# Designing a minibinder for dynein light chain

The target is rodent dynein light chain.

Target sequence: MCDQKTVIKNADMSEEMQKDSVECTTQALEKYNIEKDIVAHIKKAFHKKYKPTWHCIVGRNFGSYVTHETKHFIYFFLGQVAILLFKSG

Starting minibinder: QPILYYEDDYVILTEDIHKYLSESEMEKINEIALKELGLSENVIVVIYVDKNGNIQAAAIYKENGRYVQYDFLVKRDGKNFTLEPLGKYLRKQ

Every structure and binding outcome here comes from computational prediction, not from experiment.

## Around target Phe62 and Tyr65

We begin with L13V/N30Q/V43D. Binder Leu13 rests on target Gly59 and Phe62, Asn30 meets target Tyr65, and Val43 hydrogen-bonds through its backbone to target Thr67. Per the model, binding drops below that of the starting design. No reliable pose emerges, so the cause cannot be traced.

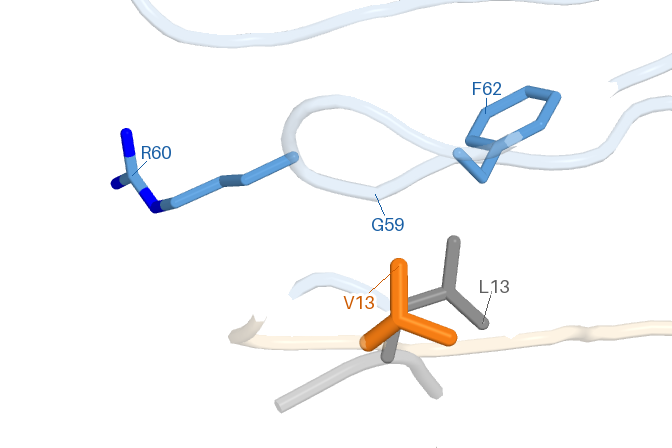
L13V near target Gly59, Arg60 and Phe62, with the old side chain gray, the new one orange and target residues blue. The close-ups each come from a single predicted structure, whose polar contacts are dashed; only those that persist from model to model count as bonds in the text.

In I3Y/H18F/N30A, binder Ile3 has no lasting contact, His18 grazes target Asn61, and Asn30 lies against target Tyr65. This variant is a stronger predicted binder than the start, and all three mutations carry forward. Tyr3 stays free and Ala30 retains its contact, while Phe18 packs against target Asn61, Phe62 and Phe77. Aromatic packing plausibly helps, though its contribution is not isolated.

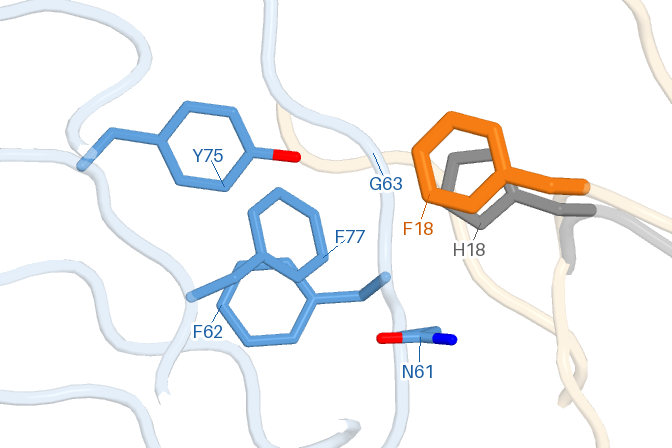
H18F beside target Asn61, Phe62 and Phe77.

## The central strand and its flanks

Next is I44L/Y67K/R91L. Binder Ile44 contacts target Val66, Thr70, Leu84 and Phe86. Binder Tyr67 lies on target His55, Phe86 and Ser88 and hydrogen-bonds to the Lys87 backbone, while binder Arg91 hydrogen-bonds to His55. Predicted affinity falls sharply relative to the best design so far. Leu44 keeps most of its partners, but Lys67 reaches only Ser88 and Leu91 disengages. Losing a ring and two hydrogen bonds probably contributes.

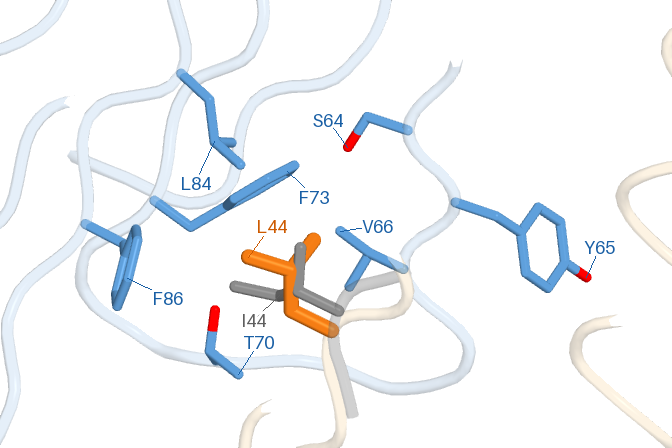
I44L among target Val66, Thr70, Leu84 and Phe86.

D9Y/T14D/V43D alters binder Asp9, which forms a salt bridge with target Lys43; Thr14, which brushes target Arg60; and Val43, bonded to target Thr67. The model makes this a much looser binder, without a dependable pose. Tyrosine cannot form the salt bridge, but V43D is also suspect, since both variants containing it lack a clear pose.

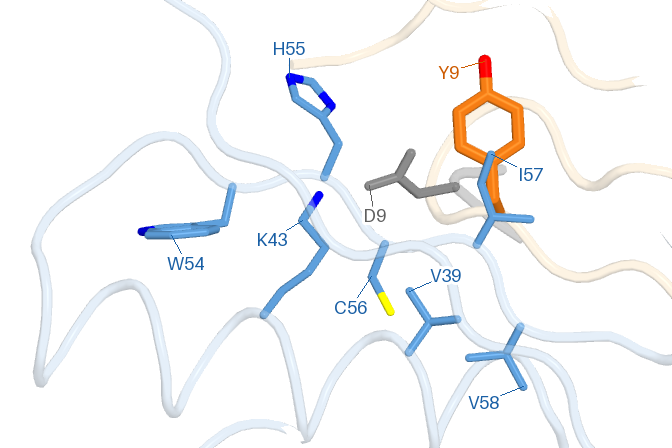
D9Y near target Val39, Lys43 and Cys56.

I47F changes a strand residue whose backbone pairs with target Gly63. Computed binding goes up, and Phe47 is kept. The pairing survives, and the ring now covers target Gly63 and Ser64. Glycine has no side chain, which likely leaves room for a flat ring to lie against the strand.

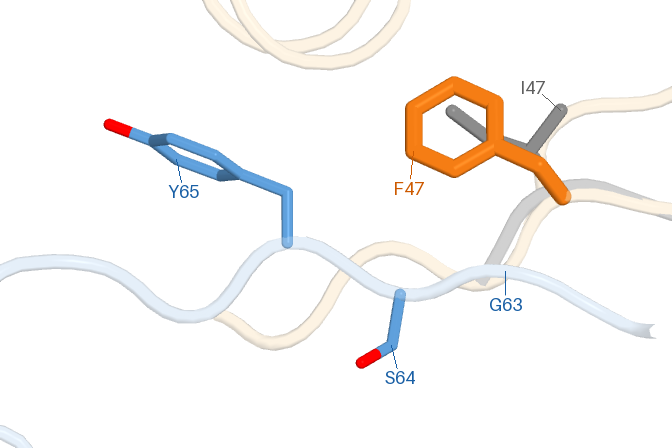
I47F beside target Gly63, Ser64 and Tyr65.

I44T replaces the binder isoleucine resting on target Val66 and Phe86. Modelled binding moves far below the best design so far. Thr44 only skims those residues, and binder Tyr67 also loses Phe86. Threonine shares isoleucine's branching but is smaller and polar, probably a poor match for this hydrophobic patch.

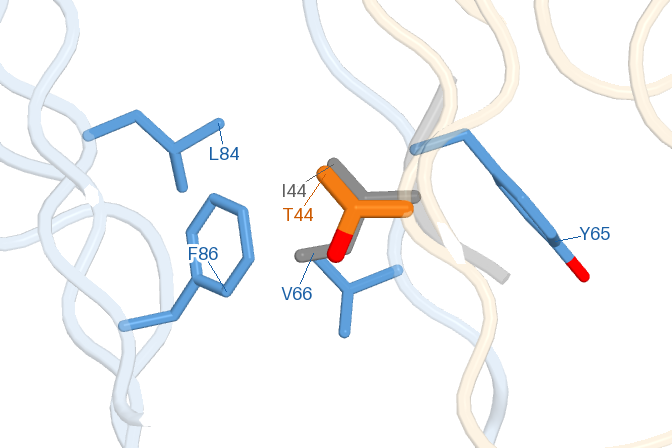
I44T facing target Val66, Leu84 and Phe86.

I44L alone changes the same contact with target Val66 and Phe86. Set against the best design so far, it is a weaker predicted binder. Leu44 keeps both partners and adds target Thr70 and Leu84, so the contacts do not explain the decline. Perhaps isoleucine, branched next to the backbone, suits the strand better.

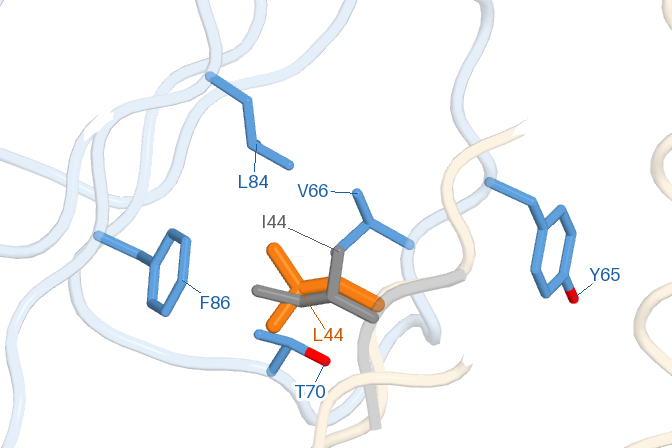
I44L with target Val66, Thr70, Leu84 and Phe86.

In F47Q/R91M/Q93H, binder Phe47 covers target Gly63 and Ser64, while Arg91 and Gln93 lightly touch target His55. Expected affinity falls. Met91 gains target Phe86 and His93 remains marginal. Gln47 preserves the backbone pairing but loses the packing, consistent with the ring being useful here.

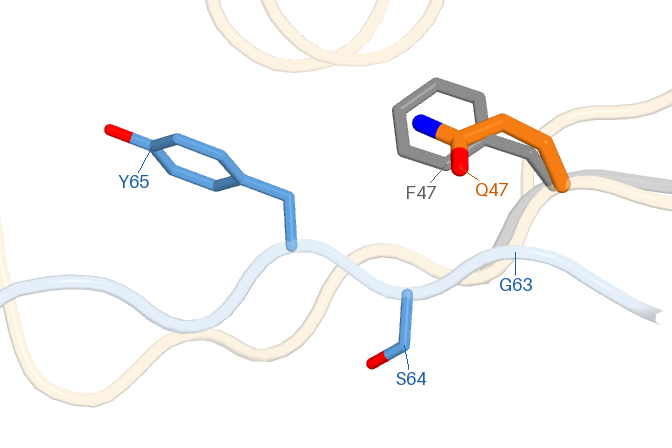
F47Q beside target Gly63, Ser64 and Tyr65.

## The loops and helix around the strand

L13Y/E27S/E41W involves binder Leu13, now without a steady partner; Glu27, against target Tyr65; and Glu41, just reaching target Thr67. The mutations likely loosen predicted binding. Tyr13 meets target Arg60 and Phe62, Ser27 stays on Tyr65, and Trp41 meets target Glu69. These contacts offer no clear explanation.

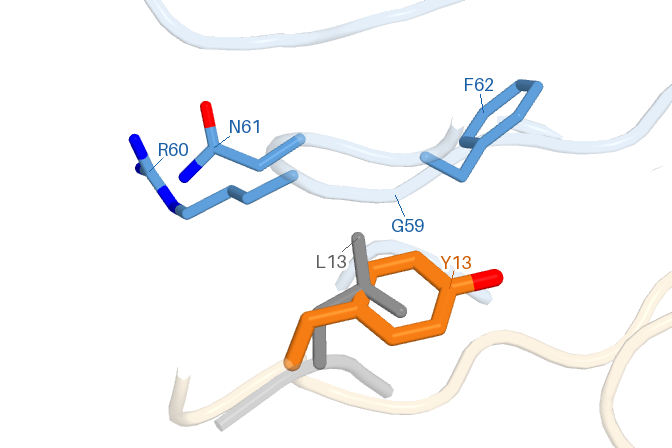
L13Y near target Arg60 and Phe62.

D9N/F18I/Y48E changes binder Asp9, paired with target Lys43; Phe18, against target Asn61, Phe62 and Phe77; and Tyr48, grazing Phe62. Computed binding is down steeply, and the pose is uncertain. Removing a salt bridge and two rings could cost support in several places.

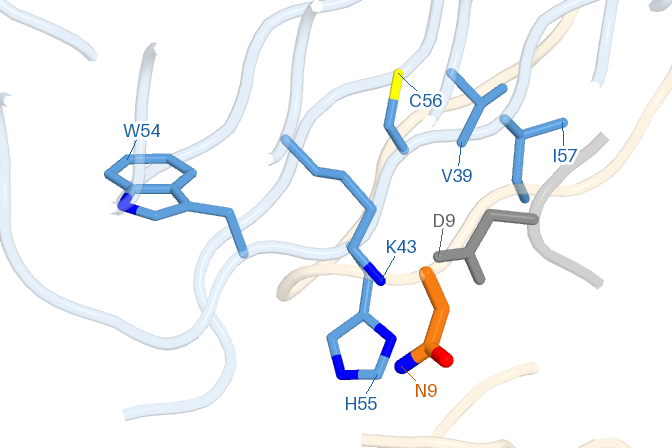
D9N overlaid on the earlier design's pose, near target Val39, Lys43 and Cys56.

L13Y by itself enlarges a binder side chain that has no stable target contact. Per the model, binding moves downward. Tyr13 reaches target Arg60, Asn61 and Phe62, yet extra contact brings no benefit. Its bulk may hinder how the binder's first strand settles.

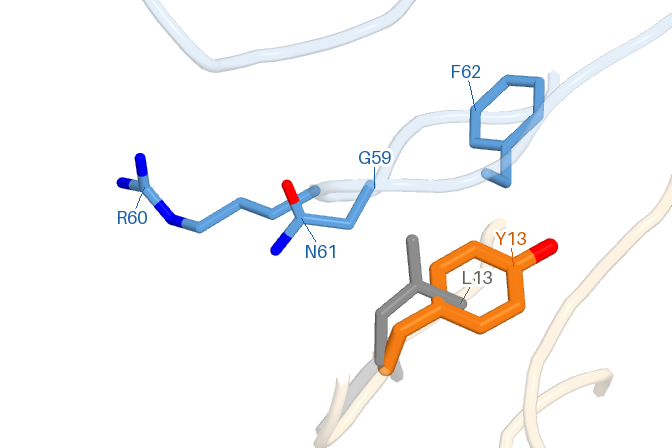
L13Y beside target Arg60, Asn61 and Phe62.

L34T changes a helix residue lying against target Thr67. The variant is predicted to bind about as well as the best design so far and is not kept. Thr34 makes only glancing contact and the pose shifts: binder Asp9 loses target Lys43, while binder Tyr3 gains target Glu35. These changes may offset one another.

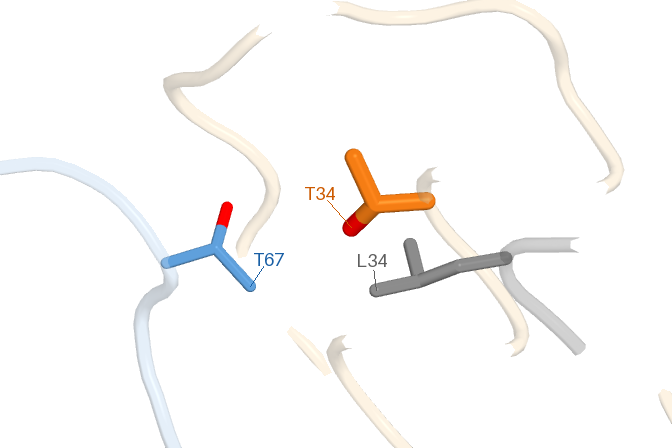
L34T next to target Thr67.

In L13K/F18I/R91Q, binder Leu13 is unengaged, Phe18 sits against target Asn61, Phe62 and Phe77, and Arg91 brushes target His55. Modelled affinity falls a long way. Lys13 scarcely reaches target Glu35, and neither Ile18 nor Gln91 holds a contact. Both F18I variants fare badly, suggesting that the ring matters, although neither isolates it.

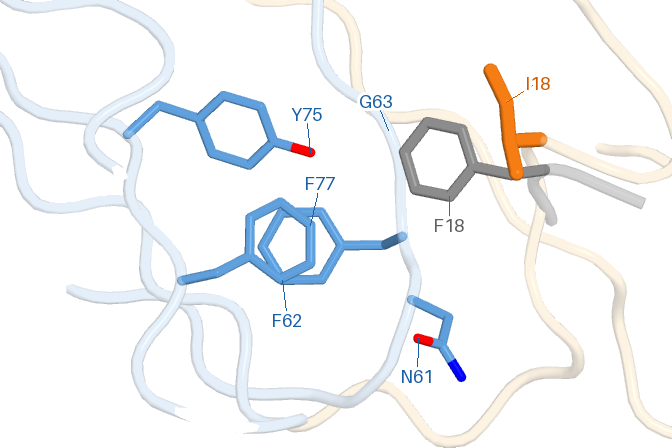
F18I near target Asn61, Phe62 and Phe77.

E23W/E27I/N42L replaces binder Glu23, salt-bridged to target Lys9; Glu27, on target Tyr65; and Asn42, which has a backbone hydrogen bond with target Thr67. A far looser binder is predicted. Trp23 meets target Tyr75, Ile27 keeps Tyr65, and Leu42 meets target Thr70 in a shifted pose. Hydrophobic packing apparently fails to replace the lost polar links.

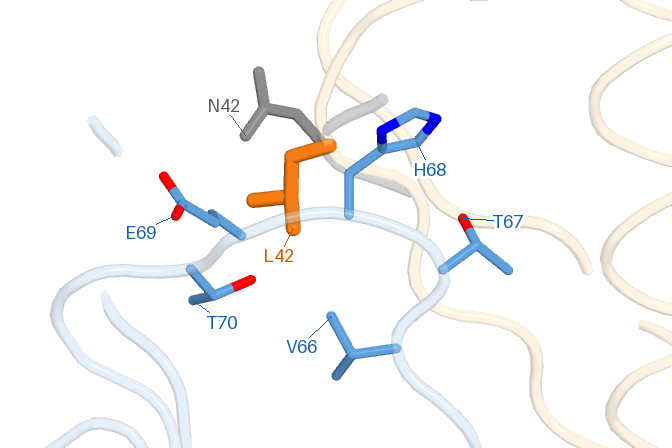
N42L beside target Thr67, Glu69 and Thr70.

## The binder's first strand and outer surface

In E7Q/L13V/E23D, binder Glu7 and Leu13 lack steady partners, and Glu23 pairs with target Lys9. Predicted binding is up, and all three mutations are retained. Gln7 stays free, Asp23 preserves the salt bridge, and Val13 packs against target Glu35. Binder Thr14 gains backbone pairing with target Arg60, while binder Asp9 loses target Lys43. The first strand may have found a better fit, though no single mutation can take the credit.

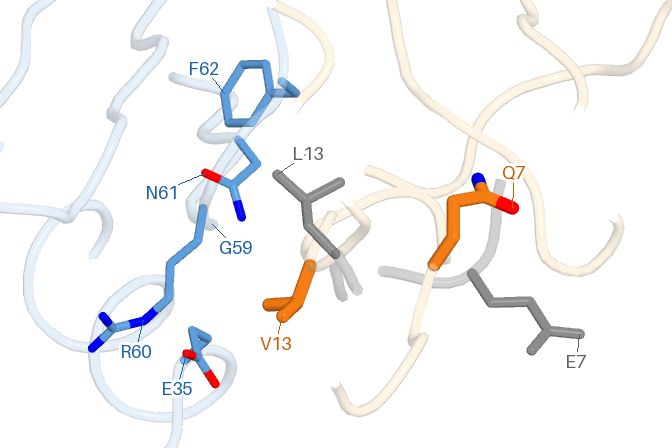
L13V and E7Q, with target Glu35, Arg60 and Phe62.

Y20K/S24K/Y70V changes three binder residues with no persistent target contact. Per the model, binding declines from the best design so far. The replacements make no steady contact either, but binder Tyr10 loses its backbone pairing with target Val58. An indirect effect through the binder's fold is possible.

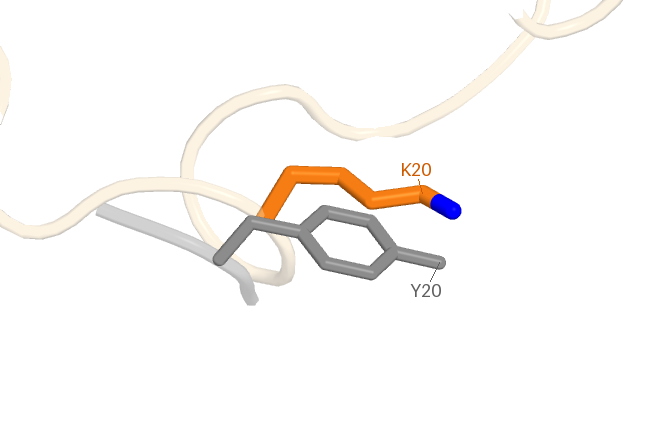
Y20K, with no target residue close enough to draw.

## The whole interface

The best design overall carries I3Y/E7Q/L13V/H18F/E23D/N30A/I47F. It is predicted to bind far better than the start, with a confidently modelled interface.

Final sequence: QPYLYYQDDYVIVTEDIFKYLSDSEMEKIAEIALKELGLSENVIVVFYVDKNGNIQAAAIYKENGRYVQYDFLVKRDGKNFTLEPLGKYLRKQ

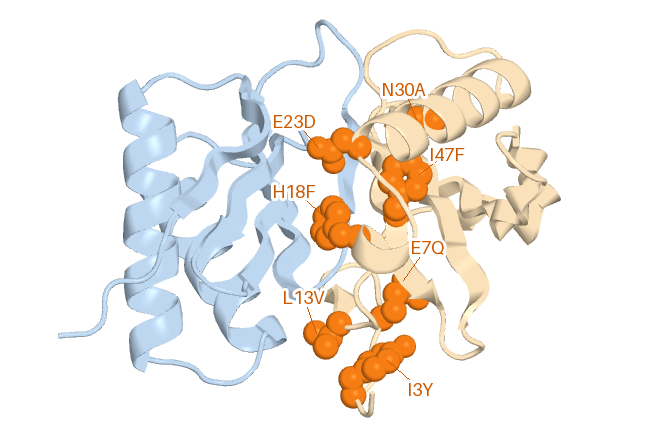
The final complex, with the target pale blue, the binder pale orange and side chains that differ from the start as orange spheres.

The predictions favor a binder that pairs its backbone with two stretches of the target: binder Val43, Val45 and Phe47 with target Thr67, Tyr65 and Gly63, and binder Tyr10, Ile12, Thr14 and Ile17 with target Val58, Arg60 and Asn61.

Among side chains, they most clearly favor an aromatic ring at binder position 47, over target Gly63 and Ser64, and isoleucine at 44, against target Val66 and Phe86. Combined mutations give less direct support for Phe18 by target Phe62 and Phe77, Tyr67 by target Phe86 and Ser88, an acid at 23 facing target Lys9, and a compact valine at 13.

They disfavor threonine or leucine at binder position 44 and tyrosine at 13, and, more tentatively, isoleucine at 18 and aspartate at 43. Added contacts alone do not ensure better predicted binding, and residues away from the target can still matter.